Nanobody replacements at a loop surface of PhiA

The nanobody covers a patch made mostly of loops on the cell wall protein PhiA from Metschnikowia bicuspidata. One stretch, which includes a short helical turn, presents a tryptophan and a proline among several aspartates. A phenylalanine on a strand and a loop from much earlier in the chain extend the patch, so the binder faces a mixture of hydrophobic side chains and negative charge.

Target sequence: MKLLAALPLILPAVNAVTLCKDFRLKVEAGIYDGAFVRKSPDNPYYVIDTSGSSGEIFELVENILVDSDQVSLIVGNSGEVRGALTDEVPIPGFFFFDNNYDLKLKSGDDFYVCDTDPARWDIFGLGVVNKNWCTKVELVKARLQLNCAPWD

Starting nanobody sequence: EVQLVESGGGLVRAGGSLRLSCAASLRTFSLDIYAMGWFRQDPGKEREFVAAIRWSIGYTSYPDSVKGRFTISKDNARNAVYLQMNNLKPEDTAVYYCAVKVVNRVRDKLEDYWGQGTQVTVSS

Structure prediction before any mutation:
Amino acid sequence: MKLLAALPLILPAVNAVTLCKDFRLKVEAGIYDGAFVRKSPDNPYYVIDTSGSSGEIFELVENILVDSDQVSLIVGNSGEVRGALTDEVPIPGFFFFDNNYDLKLKSGDDFYVCDTDPARWDIFGLGVVNKNWCTKVELVKARLQLNCAPWD
Amino acid sequence: EVQLVESGGGLVRAGGSLRLSCAASLRTFSLDIYAMGWFRQDPGKEREFVAAIRWSIGYTSYPDSVKGRFTISKDNARNAVYLQMNNLKPEDTAVYYCAVKVVNRVRDKLEDYWGQGTQVTVSS
């Protein structure tokens, strides 16, 4: 009915800029293939969940990796991947994606999934230290090949 | 595929003991046991973790509610686990499920299998 004087030159840029910034992190290969990173229910650690859960939703905000609660991710002093405490300052760009959408660390460390807590049947620790009972993993940006809406 | 055969449930008075058994039959040689464990479920609630053992390293774990009263053990030759339940309380009344987590070397994945459950009833 109403024909718009909408500015067509803006649509392509708004479409490309405003969407597809949310993602999940997924293990790409090995015995944990397809499992998602999620927030531990009992503590600030991030973990690998093999139950089939869809995992935590992440975003890069000013080159800082944050979860759906806007908690910044860091690597702790013992190599654990966890949420930053209120007195900790995350380093922009410490987590970044390469051209294959693999998550990388500015430190050059690899990710490891470790099973040292049998009380957690489907939950495995995520860190950067290779200990006994750990497996090196690649974490990939879980992208949806969906059209992103340009505006509301 | 994996079949789990559970036994040992029943009715017991508070303070008593029961021993649950679960044996896993692995139908192909491409499956390796990664872990076995016991869970329990009250009607209308989610399953509760009770005990687990990691197969190769032998680590065991228990929630605080059963620690010191329940003991999980394994028999590698029979692909079996046991749950020794001592000093039973009415709160331990539930359906107890055996679970096995296997590495599937063909699909390169961890896979879970569950038993049909066995009733444990602890009377006052």

All structures and outcomes here are computed predictions, and none has been confirmed by experiment. Residues are numbered sequentially along each chain, without an antibody numbering scheme. Each mutant is made from and compared with the reference, meaning the best design up to that point.

In the starting design, binder residues from all three CDRs and the framework surround target W121. CDR2 lies over the helical turn at target P118 and A119 and reaches W133, while CDR3 extends to target G30, I31 and Y32.

R54F, in CDR2, makes the modelled interaction much weaker. The arginine forms a salt bridge with target D115 and a hydrogen bond to the backbone of target R120. Phenylalanine can do neither, and the mutant cannot be placed reliably on the target. This acidic spot probably suits a positive, hydrogen-bonding side chain better than a hydrophobic ring.

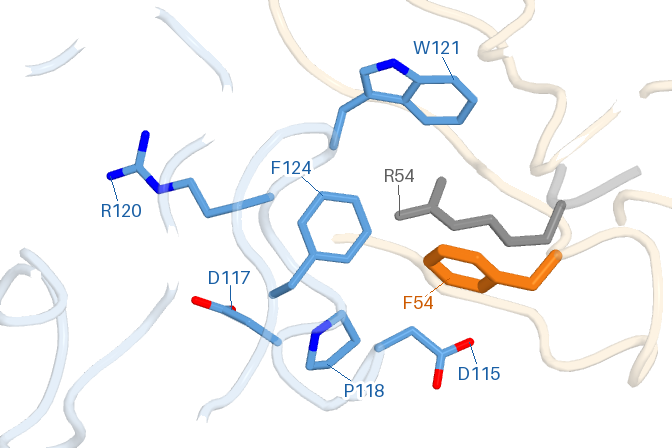
R54F beside target D115, R120 and W121, with the old side chain in gray, the new one in orange and target residues in blue. Here and below, any dashes link polar atoms that lie close in one sampled model; the discussion ignores those that don't recur across predictions.

D108N+D112R, in CDR3, is disfavored by the calculation. Binder D108 rests against target G30, and D112 hydrogen-bonds to target W121 while lying near the like charge of D122. Arginine might seem a better neighbor for that aspartate, but its side chain cannot accept a hydrogen bond from tryptophan. That may be the cost, although the mutant's placement is uncertain and the replacements are not tested separately.

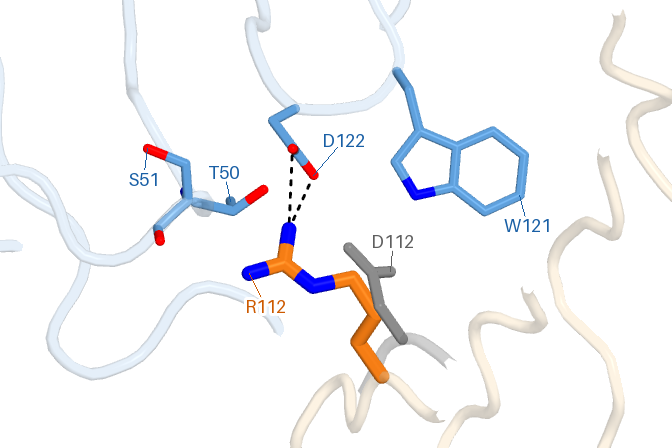
D112R with target T50, S51, W121 and D122.

L110T, also in CDR3, is computed to be strongly unfavorable. The leucine lies against target I31, Y32 and F124, and its backbone hydrogen-bonds to that of I31. No dependable arrangement emerges for the mutant. Threonine, shorter and more polar, presumably cannot fill this hydrophobic corner. The starting design remains the reference.

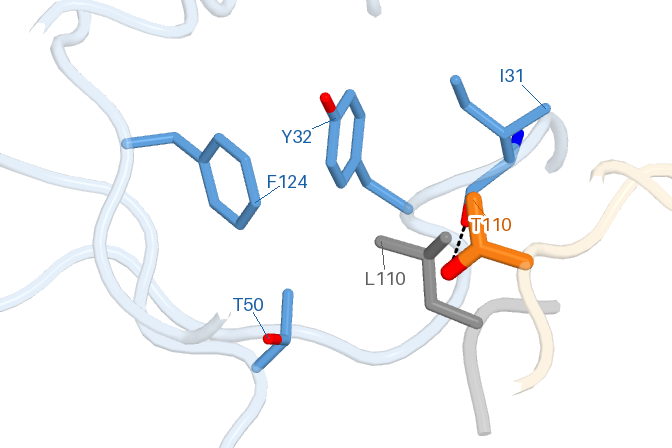
L110T with target I31, Y32, T50 and F124.

With A35F, in CDR1, the modelled interaction gets much stronger. Alanine reaches only target W121, whereas the phenyl ring also meets T116, D117, P118 and F124. Elsewhere, binder F49 gains contact with target P118 and binder S61 hydrogen-bonds to target D117. Target D115 loses its hydrogen bond from binder Y34 and its salt bridge with R54, but filling the space among the target's rings appears to outweigh those losses. This mutant becomes the reference.

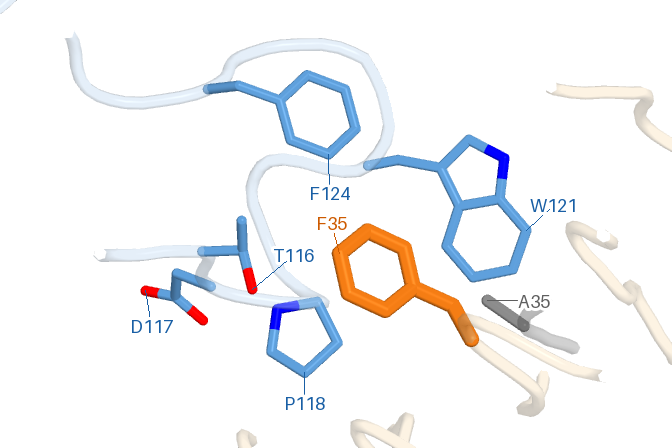
A35F among target T116, D117, P118, W121 and F124.

F35P weakens the modelled interaction. Proline keeps only the contact with target W121. The hydrogen bonds from binder Y34 to target Y32, from S61 to target D117 and from the L110 backbone to target I31 disappear, although binder V103 now touches I31. The smaller side chain likely reopens the space that phenylalanine fills, and its constrained backbone may disturb its neighbors.

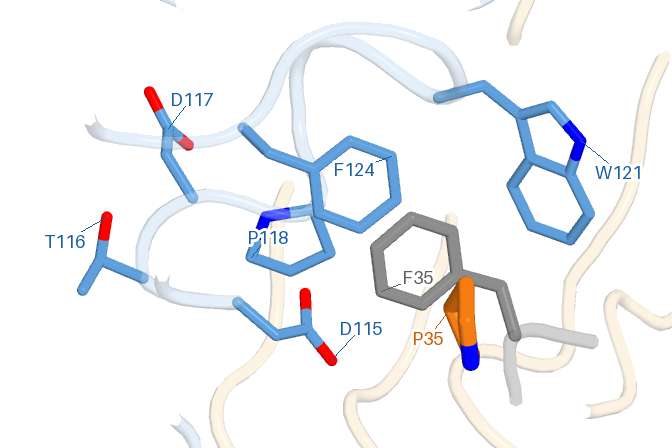
F35P with target D115, P118, W121 and F124.

F35H is computed to be unfavorable. Histidine still meets target P118, W121 and F124, and trades the contacts with T116 and D117 for a hydrogen bond to D115. Binder R54 also regains its salt bridge with that aspartate. The added polar contacts apparently do not make up for a smaller, less hydrophobic ring, and F35 stays in the reference.

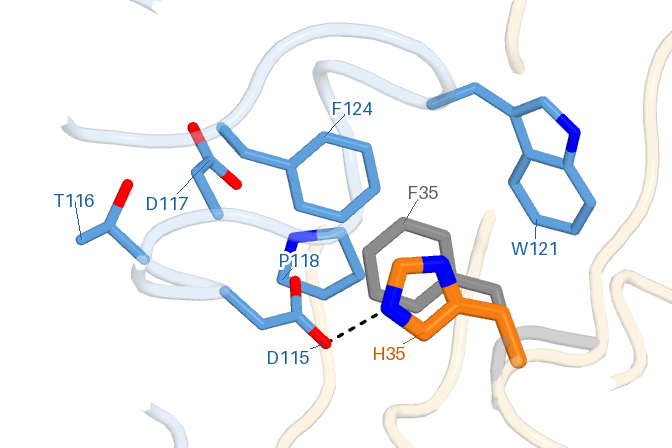
F35H with target D115, T116, D117, P118, W121 and F124.

The calculation disfavors Y59A, in CDR2. The tyrosine lies against target P118, while alanine only grazes that proline and T116. Binder R54 also loses contact with P118, and a new salt bridge from binder K109 to target D33 does not compensate. Aromatic rings pair well with proline, so reduced coverage of P118 is a plausible cause.

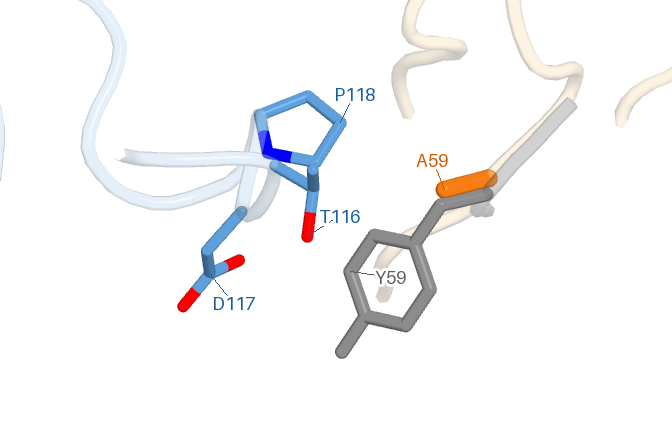
Y59A with target T116, D117 and P118.

Y34F+F35Y, in CDR1, makes the modelled interaction stronger. In effect, a hydroxyl moves from one ring to the next. Binder position 34 gives up its hydrogen bond to target Y32 but stays against F124. The ring at 35 keeps target P118, W121 and F124 while leaving T116 and D117, and binder R54 loses contact with P118. These contacts do not explain the gain, and neither replacement can be credited alone. Both are carried into the new reference.

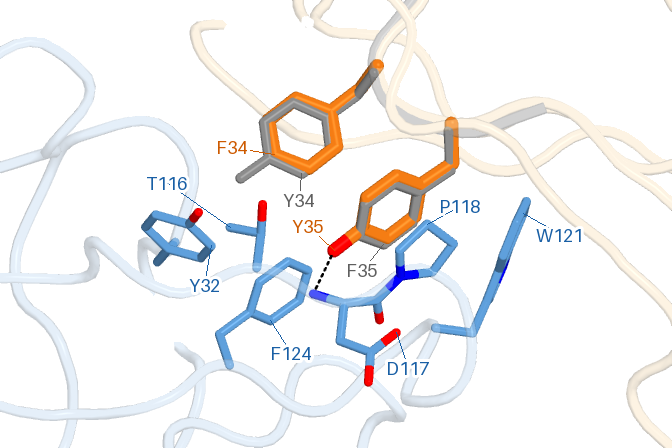
Y34F+F35Y with target Y32, P118, W121 and F124.

Y35N+K109M, in CDR1 and CDR3, is strongly disfavored by the calculation. Asparagine hydrogen-bonds to target D115 and still touches W121, but it lacks the tyrosine's contacts with P118 and F124. Binder F49 loses P118 as well. At binder position 109, lysine and methionine alike only brush target I31. The missing ring is therefore the likelier cause, and as with histidine, a bond to D115 seems a poor substitute for hydrophobic bulk.

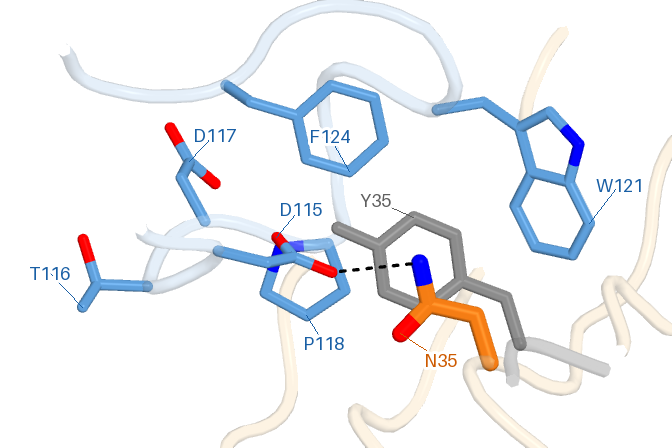
Y35N with target D115, P118, W121 and F124.

L31F+I57G, in the binder's CDR1 and CDR2, is computed to be favorable. Neither position holds a consistent contact with the target before or after, so the effect appears indirect. Binder R54 gains a hydrogen bond to the backbone of target D115, and both R54 and S56 settle against target W133, while binder F49 loses target P118. Glycine may let CDR2 bend into a closer fit, but its share cannot be separated from that of L31F. The pair joins the reference.

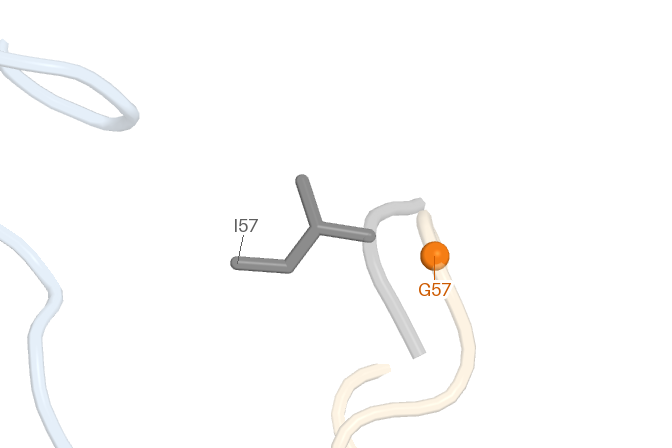
I57G, with no target residue close enough to be drawn.

With F34S+D108E, in CDR1 and CDR3, the modelled interaction becomes far weaker. In the current reference F34 lies against target D115 and F124, whereas serine makes no lasting contact. Glutamate at 108 only skims target G30 and I31, where aspartate rests on G30. Binder S61 loses target P118, and binder K109 gains a salt bridge with target D33. Removing the ring beside F124 probably matters most, though the pair does not isolate it.

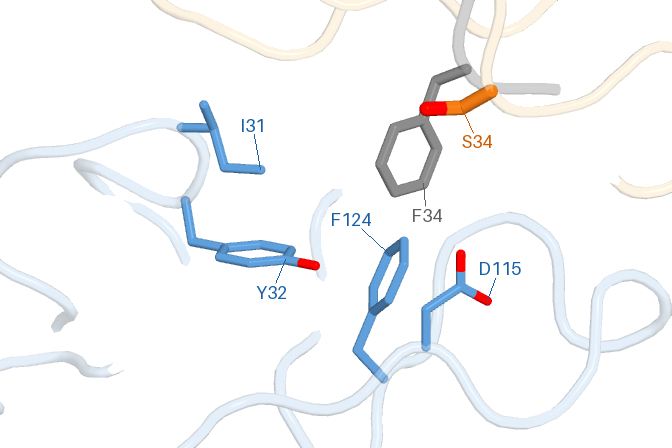
F34S with target I31, Y32, D115 and F124.

Y59D+K101D, in CDR2 and CDR3, is computed to be highly unfavorable. Binder Y59 covers target P118, and K101 lies along target W121, hydrogen-bonds to its backbone and forms a salt bridge with D122. The mutant has no trustworthy placement from which to read new contacts. Both replacements put a short acidic side chain near an already acidic surface, so lost contact and repulsion may each contribute.

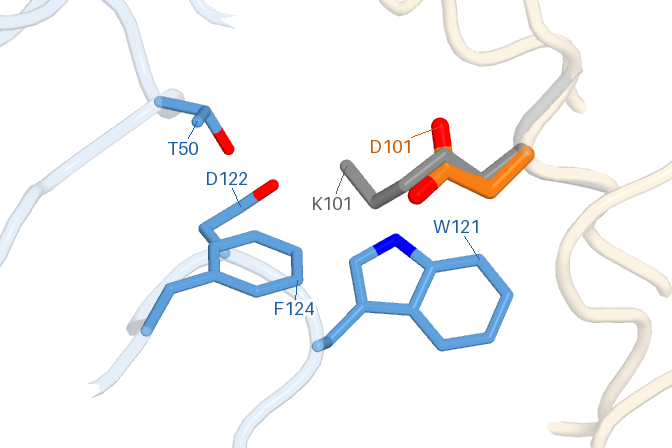
K101D, laid onto the earlier design's pose, with target T50, W121, D122 and F124.

D108G leaves the modelled interaction essentially unchanged. The aspartate's contact with target G30 gives way to a glancing approach to G30 and I31, and binder K109 comes against target D33. The side chain at 108 seems to contribute little, which also points toward the partner replacements as the main cost in the earlier pairs involving this position. The reference keeps D108.

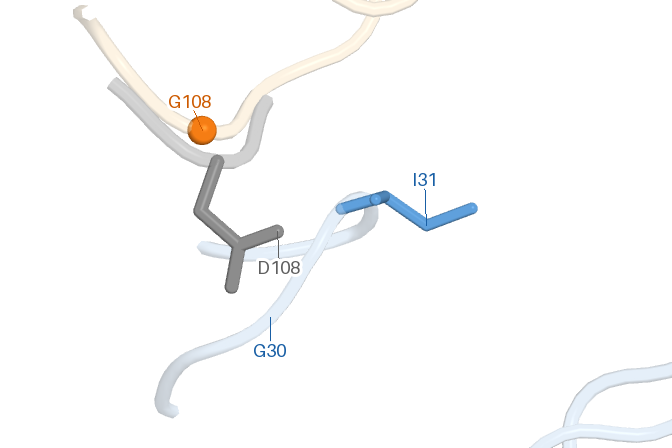
D108G with target G30 and I31.

The calculation strongly disfavors F34I+Y35A, in CDR1. Isoleucine loses target F124 and hardly reaches D115. In this reference Y35 hydrogen-bonds to target D115 and lies against it, P118, W121 and F124, of which alanine retains only W121. Binder K101 picks up contact with F124 without making good the loss. Both new side chains are nonpolar, which suggests that this part of the site needs size and shape as well as hydrophobicity.

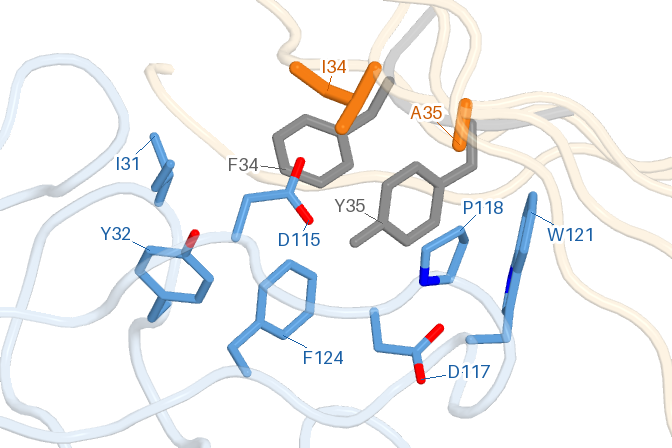
F34I+Y35A with target Y32, D115, P118, W121 and F124.

S61A+D108T, in CDR2 and CDR3, is computed to be about neutral. Alanine stays against target A119 but lacks the serine's hydrogen bond to D117 and its contact with P118. Threonine touches target G30 as aspartate does, and binder S56 loses target W133. Unless the replacements offset each other, the serine's hydrogen bond appears dispensable. Neither is carried forward.

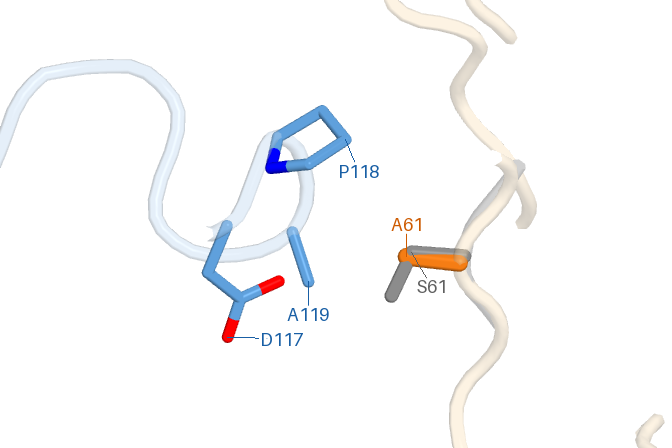
S61A with target D117, P118 and A119.

Y35T+R54G, in CDR1 and CDR2, greatly weakens the modelled interaction. Of the tyrosine's partners, threonine keeps only target W121. Glycine gives up the arginine's salt bridge and backbone hydrogen bond with target D115, along with its contact with W133. The helical turn is also less covered, as binder F49 and S61 lose target A119 and binder A52 loses P118, although K101 gains target F124. Both positions are sensitive in single mutants, so both losses plausibly count.

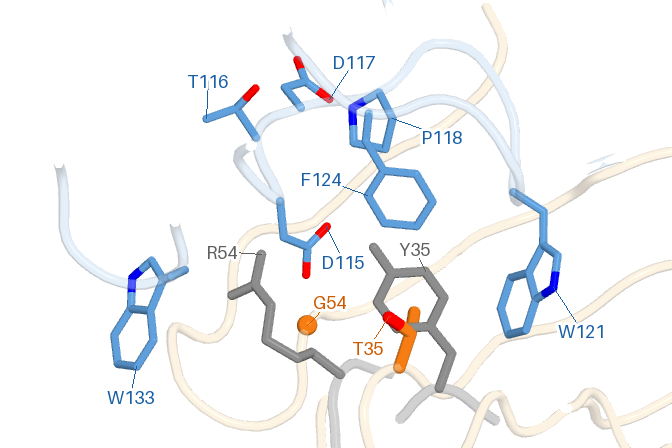
Y35T+R54G with target D115, P118, W121, F124 and W133.

The best design overall is the starting nanobody with L31F+Y34F+A35Y+I57G. Its modelled interaction is much stronger than that of the start, and its interface is predicted with confidence.

Final nanobody sequence: EVQLVESGGGLVRAGGSLRLSCAASLRTFSFDIFYMGWFRQDPGKEREFVAAIRWSGGYTSYPDSVKGRFTISKDNARNAVYLQMNNLKPEDTAVYYCAVKVVNRVRDKLEDYWGQGTQVTVSS

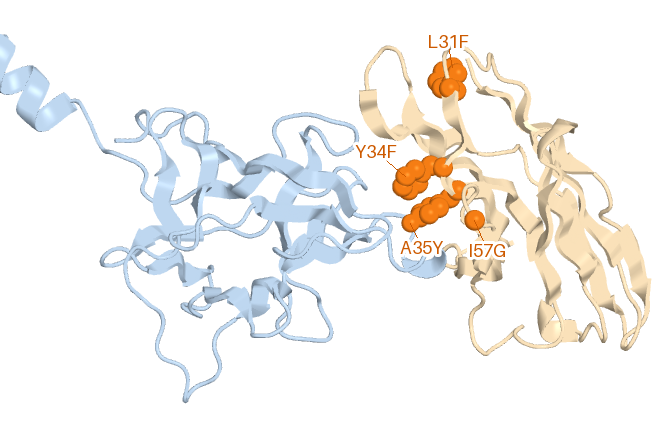
The whole final complex, with the target in pale blue, the binder in pale orange and side chains that differ from the start as orange spheres.

Against this surface, the predictions most clearly favor a large aromatic side chain at binder position 35, phenylalanine or tyrosine, that reaches target P118, W121 and F124 together. Around it they favor an aromatic ring at 34 against target F124, tyrosine at 59 against target P118, and leucine at 110 against target I31, Y32 and F124. The favored designs also keep charged binder residues with specific partners: R54 for target D115, K101 for target D122 and the W121 backbone, and D112 for a hydrogen bond to W121. The evidence for 34, 101 and 112 comes only from paired replacements, as does the apparently indirect benefit of binder F31 with G57. Position 108, and probably 61, leave some room for variation.

The predictions disfavor a smaller side chain at 35 even when it adds a hydrogen bond, and they disfavor trimming the hydrophobic side chains around it. They also go against mutants that remove the arginine at 54 or bring new aspartates toward the target's acidic stretch. The binder they favor covers the target's rings with bulky hydrophobic side chains and meets the flanking D115 and D122 with positive charge.